Nanobody mutations against a DprA winged helix domain-containing protein

The target is the DprA winged helix domain-containing protein from Microbacterium paludicola.

Target sequence: MTNAADNRPAEIRVLHALDGTPRPLEEIAQRAGLSIQGAQFSLALLEIDGRVESSLAGWRITSRNVGGP

Starting nanobody, numbered sequentially along the chain: QVQLVESGGGSVQAGGSLRLSCAASGSVSSIRRYGWFRQAPGKEREGVAALIPRTGITYYADSVKGRFTVSLDNAKNTVYLQMNSLKPEDTALYYCAAEVYDPDSGSYVGAFSYWGQGTQVTVSA

Computed backbone of the complex, before any changes:
Amino acid sequence: MTNAADNRPAEIRVLHALDGTPRPLEEIAQRAGLSIQGAQFSLALLEIDGRVESSLAGWRITSRNVGGP
Amino acid sequence: QVQLVESGGGSVQAGGSLRLSCAASGSVSSIRRYGWFRQAPGKEREGVAALIPRTGITYYADSVKGRFTVSLDNAKNTVYLQMNSLKPEDTALYYCAAEVYDPDSGSYVGAFSYWGQGTQVTVSA
């Protein structure tokens, strides 16, 4: 099967598209294989959970309490 | 185990309103988040709204912000989606979803694990 449909939850795909470098929403959506709206929804939920943070430079994994070891 | 049952879908003309209900049963005290999602023909399933019972925090997709309201009746374990000013673009199969807290699983943040069967909303021009 050459269709590599990504069945991971959208928020997991977004987390894997991020690192410590702030990135714009469009880039994150492209990396996660999501629409702009889908990535924005997922980022907002992750931000509410404290896993990501936004700034003028874009979105990044939270540098403080990253919710795990 | 959590079960989710949606109701309240139907047909309405543009500008109209509908209220969807999602009755949760089973291990409802373990529900960390509720979500409403929708899937239109030929499109990917997309998030519409979310609610966190513990804090009351809500979030809305930009396409529905100001028109849709998510709320929770804790006594009935029922989450609602009030949809106002409906547009043909809102036509979709609407799903209620829940994420439960499970610190021992690989289902970390963002895993809506329980889903209802969906309820159809059709908005005519």

All structures here are predictions, and every verdict on binding is computed from their interfaces rather than measured.

Trial 1. R33->S, in the binder's CDR1, scores far below the starting design, which remains the reference. R33 forms salt bridges with target E11 and D49, whereas the serine variant cannot be placed reliably on the target. A short, neutral side chain presumably lacks both the reach and the charge to hold this acidic pair.

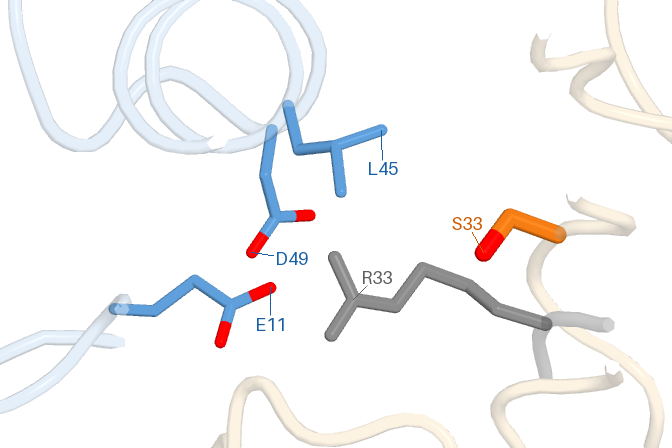
R33->S beside target E11, L45 and D49, with the old side chain in gray, the new one in orange and target residues in blue. Only one of the repeated predictions is pictured each time, with dashes for its possible hydrogen bonds; the text counts only contacts that most of the models share.

Trial 2. G110->D, in CDR3, is predicted to be tolerated but brings no gain, so it is not kept. The glycine only grazes target P9 and E11. Aspartate puts a negative charge near target D49, binder E99 approaches target E11, and binder R33 trades its E11 salt bridge for contact with target L45. These changes look unfavorable, and the contacts do not explain why they cost so little.

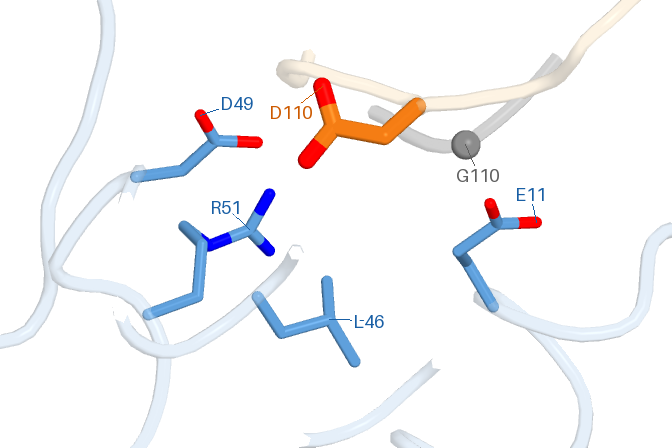
G110->D with target E11, L46, D49 and R51.

Trial 3. G110->I is favored by the calculation and becomes the reference. The glycine's light touch on target P9 and E11 goes, and isoleucine finds no consistent partner in this model. Binder R33 again exchanges its bridge to target E11 for contact with L45, while binder E99 nears the target's acidic E11 and D49. The contacts offer no clear reason for the gain, though a branched residue may restrict the loop usefully.

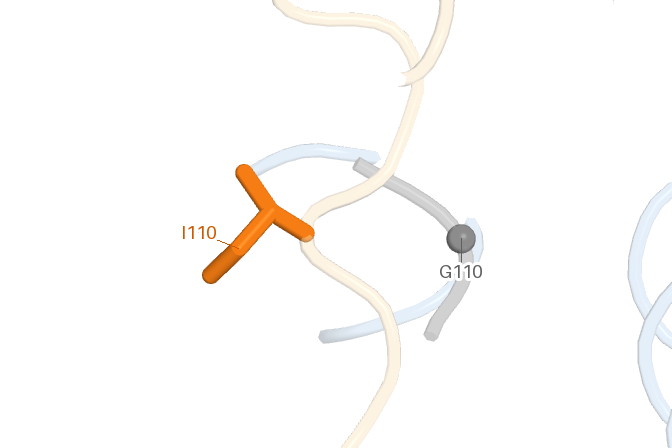
G110->I, with the old binder laid onto the new pose and no target residue close enough to draw.

Trial 4. Y59->W, in CDR2, is predicted to be severely damaging and is discarded. The tyrosine lies against F41, A44, L45 and I48, a hydrophobic helical face of the target. With tryptophan, no dependable binding pose emerges, which suggests that the larger ring does not fit where tyrosine does.

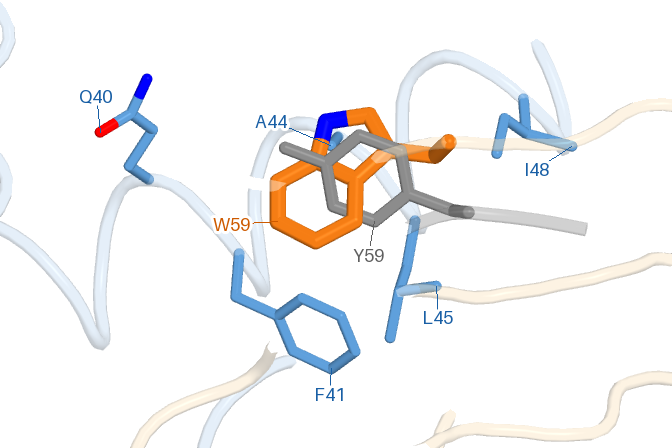
Y59->W with target Q40, F41, A44, L45 and I48.

Trial 5. I52->W, also in CDR2, is predicted to be advantageous and joins G110->I in the reference. Isoleucine just brushes target I48, while tryptophan rests against target L45, I48, D49 and P69 and hydrogen bonds to D49. Elsewhere, binder R33 leaves target L45 and regains its E11 salt bridge, binder A61 meets target F41, and binder F112 loses a contact with target E11. The indole seems suited to this mixed patch, offering a broad face to nonpolar residues and an NH that can pair with an acid.

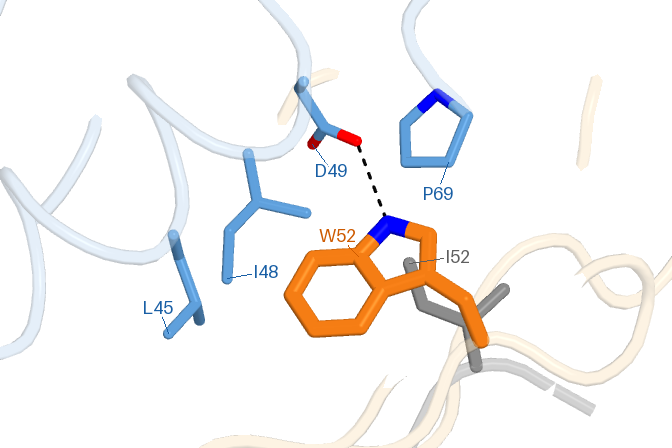
I52->W with target L45, I48, D49 and P69.

Trial 6. V28->T, in CDR1, scores level with the reference and is not adopted. Neither residue keeps up a contact with the target, so adding a hydroxyl at nearly constant size probably leaves the interface undisturbed.

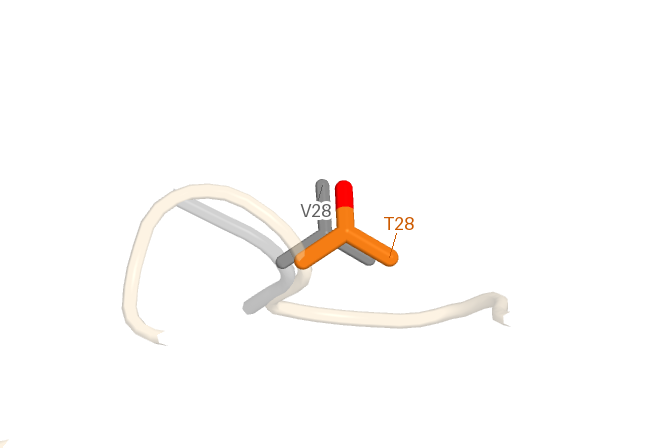
V28->T, with no target residue near enough to show.

Trial 7. The calculation disfavors W52->S in CDR2, and tryptophan stays. Serine gives up the packing against target L45, I48, D49 and P69, along with the hydrogen bond. Binder R33 shifts from target E11 to L45, and binder Y59 and A61 lose target I48 and F41, respectively. A new backbone hydrogen bond between binder Y108 and target R51 evidently does not compensate. Since neither serine nor isoleucine engages this patch, the reach of the large ring is the likely advantage.

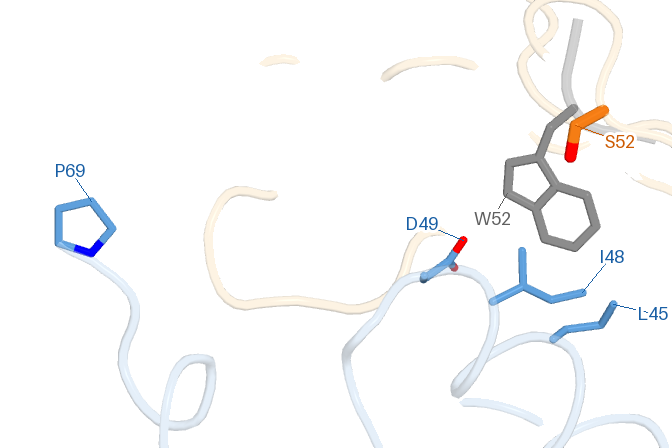
W52->S with target L45, I48, D49 and P69.

Trial 8. P53->T, next along CDR2, is predicted to be neutral, leaving the reference as it is. The position has no lasting target contact before or after, and the loop apparently does not depend on proline's rigidity.

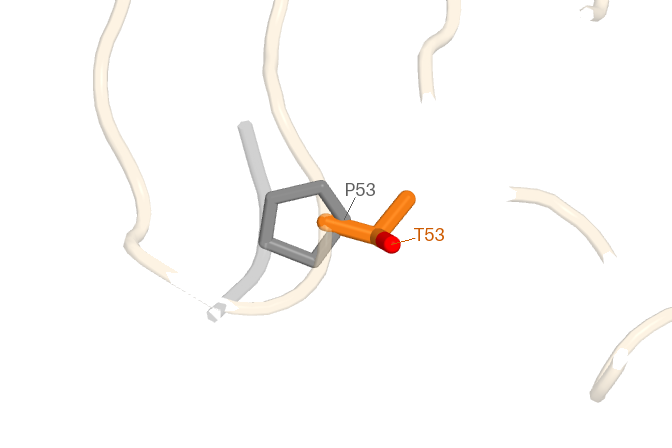
P53->T, with no target residue within drawing range.

Trial 9. Y108->W, in CDR3, scores about the same as the reference and is set aside. Tyrosine makes only glancing contact with target R51 in the reference, and tryptophan lies against target D49 instead. A ring resting on a charged residue that the binder already engages may add little.

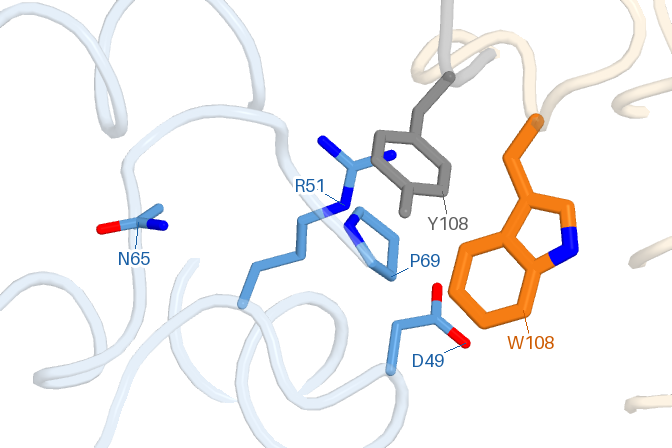
Y108->W with target D49, R51, N65 and P69.

Trial 10. The calculation is indifferent to T55->G in CDR2, so threonine is retained. It sits against P69 in a target loop, and glycine loses that contact. This piece of packing appears to be dispensable.

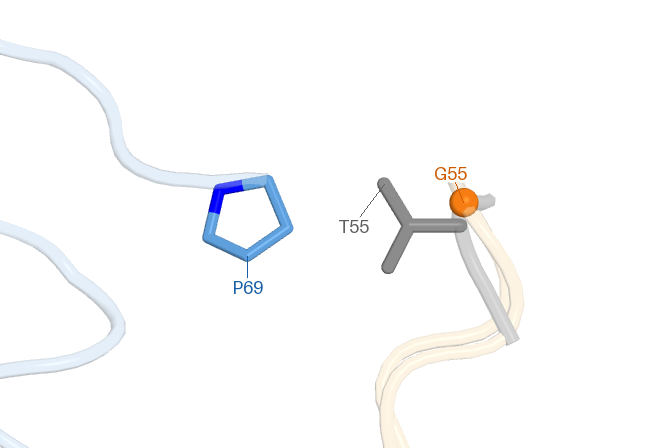
T55->G with target P69.

Trial 11. R33->H, in CDR1, is strongly disfavored and is not carried forward. The salt bridges to target E11 and D49 give way to faint contact with L45 and D49, while binder F112 picks up target E11. Histidine is shorter than arginine and mostly uncharged at neutral pH, which probably keeps it from bridging the acids.

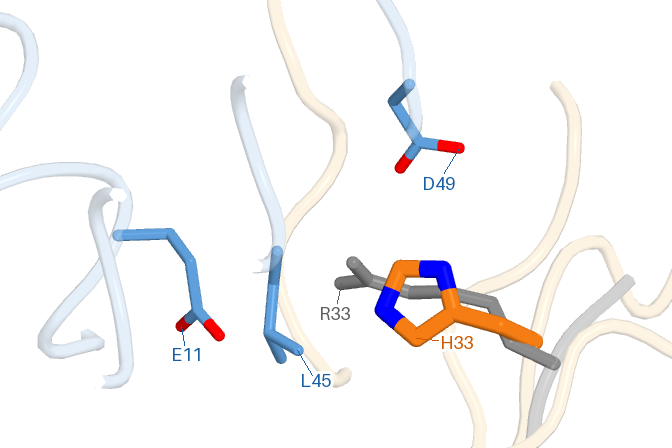
R33->H with target E11, L45 and D49.

Trial 12. R33->W scores far below the reference, which stands. Tryptophan and its neighbor R32 pack against target D49, but the salt bridges from position 33 are gone. Binder A50 and Y59 also lose target L45, and binder W52 no longer packs against target D49. Bulk seems unable to replace charge, and it may push nearby residues off the helix.

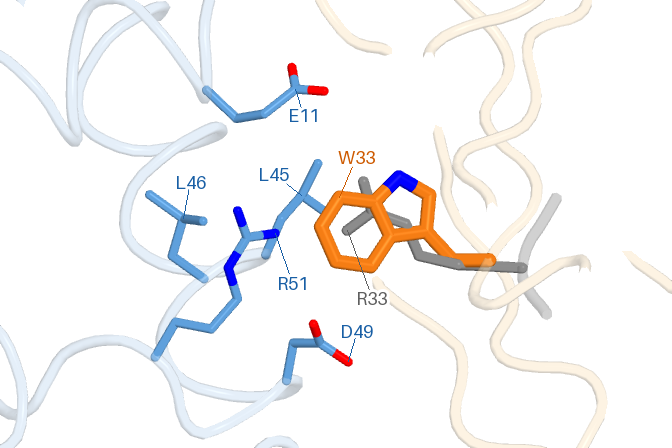
R33->W with target E11, L45, L46, D49 and R51.

Trial 13. I110->P, in CDR3, is predicted to be tolerated, with no gain to displace the reference. In the current model, which includes W52, the isoleucine lies against I12 and L15 on a target helix, and proline does the same. Binder Y108 also settles against target R51. A compact nonpolar ring appears to serve this hydrophobic patch as well as a branched chain.

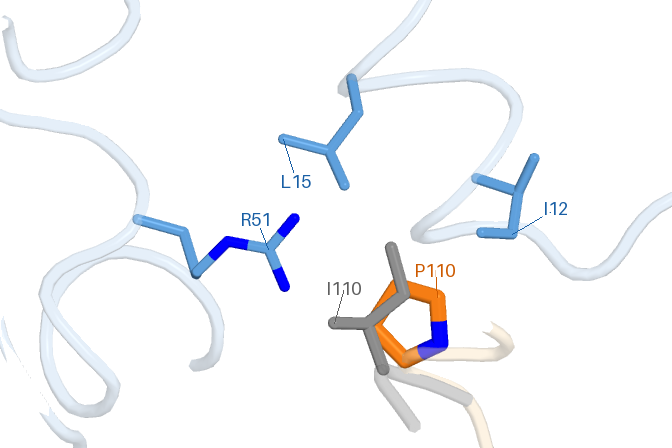
I110->P with target I12, L15 and R51.

Trial 14. I110->L scores on a par with the reference, and isoleucine is kept. Leucine contacts target E11 and R51 instead of I12 and L15, and binder E99 is no longer close to the like charge of target E11. The similar results for isoleucine, proline and leucine suggest that nonpolar character matters more here than a particular set of partners.

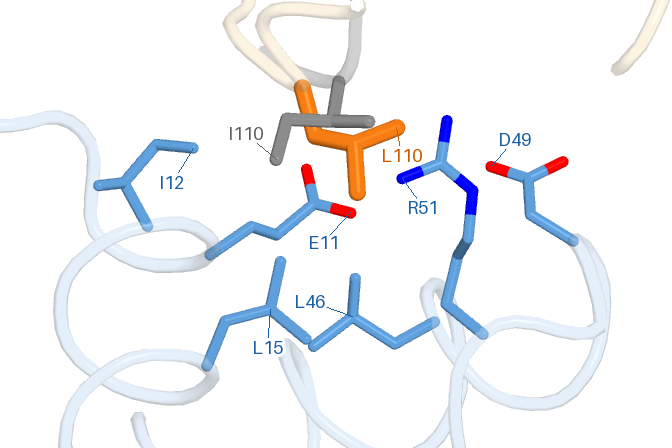
I110->L with target E11, I12, L15, L46, D49 and R51.

Trial 15. F112->Q, in CDR3, is predicted to be highly damaging and is rejected. Phenylalanine lies against target L45, whereas glutamine holds no stable contact, and binder A111 loses target P9. Binder Y108 gains target R51 and V66, but binder R32 comes near the like charge of R51. The phenyl ring probably both covers the leucine and helps seat CDR3, roles that a polar amide fills poorly.

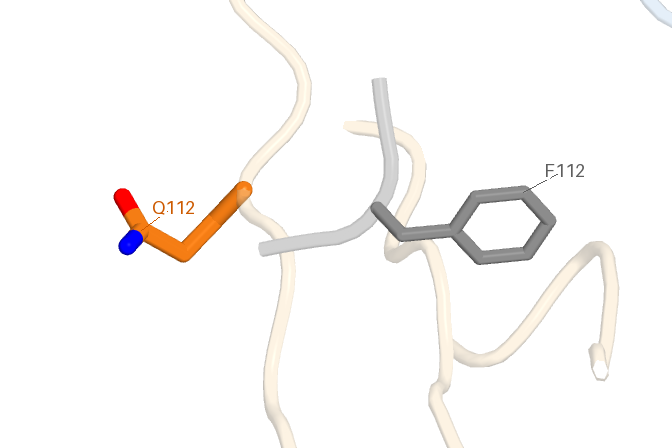
F112->Q, with the old binder laid onto the new pose and no target residue close enough to draw.

Trial 16. The calculation heavily disfavors R33->Y in CDR1, and arginine remains. In place of the salt bridges to target E11 and D49, tyrosine merely skims D49. As with tryptophan, binder A50 and Y59 lose target L45, and binder W52 loses its packing against target D49. Small and aromatic replacements all fare badly, pointing to the loss of a long, positively charged side chain as the shared cause.

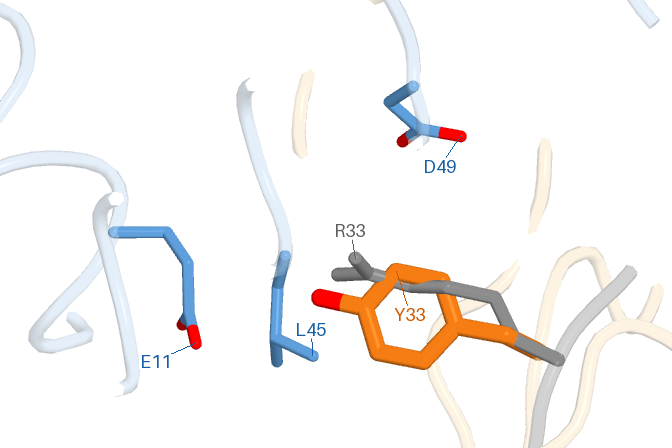
R33->Y with target E11, L45 and D49.

The best design overall carries G110->I and I52->W. It scores far above the starting nanobody, and its interface is predicted with confidence.

Final sequence: QVQLVESGGGSVQAGGSLRLSCAASGSVSSIRRYGWFRQAPGKEREGVAALWPRTGITYYADSVKGRFTVSLDNAKNTVYLQMNSLKPEDTALYYCAAEVYDPDSGSYVIAFSYWGQGTQVTVSA

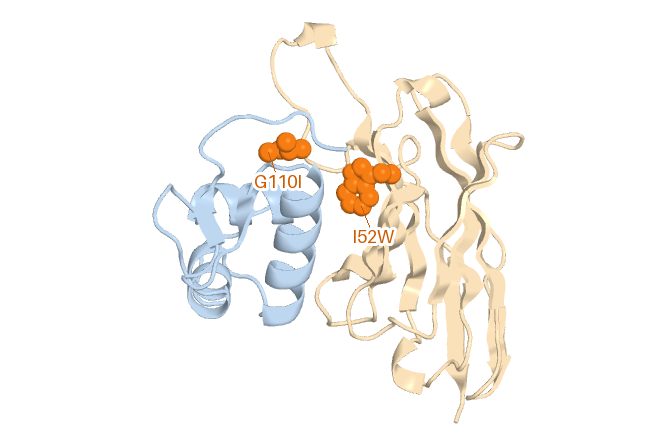
The whole final complex, with the target in pale blue, the binder in pale orange and the side chains from I52->W and G110->I as orange spheres.

The predictions favor a binder that pairs positive charge with target E11 and D49 while covering the hydrophobic face formed by target F41, A44, L45 and I48. Arginine at binder position 33 bridges both acids, and R32 adds a salt bridge to D49. Binder aromatics handle the hydrophobic face: Y59 spans it, F112 covers L45, and W52 extends to target P69 while hydrogen bonding to D49. Binder F37, A50, I57 and A61 add packing in the model, though their importance is untested.

At binder position 110, the calculation prefers a nonpolar residue, with isoleucine, proline and leucine about equal. Positions 28, 53, 55 and 108 accept the mutations tried without predicted benefit. The changes to avoid, on these predictions, are replacing R33 with a small or aromatic residue, shrinking W52, enlarging Y59 to tryptophan, and exchanging F112 for a polar side chain such as glutamine.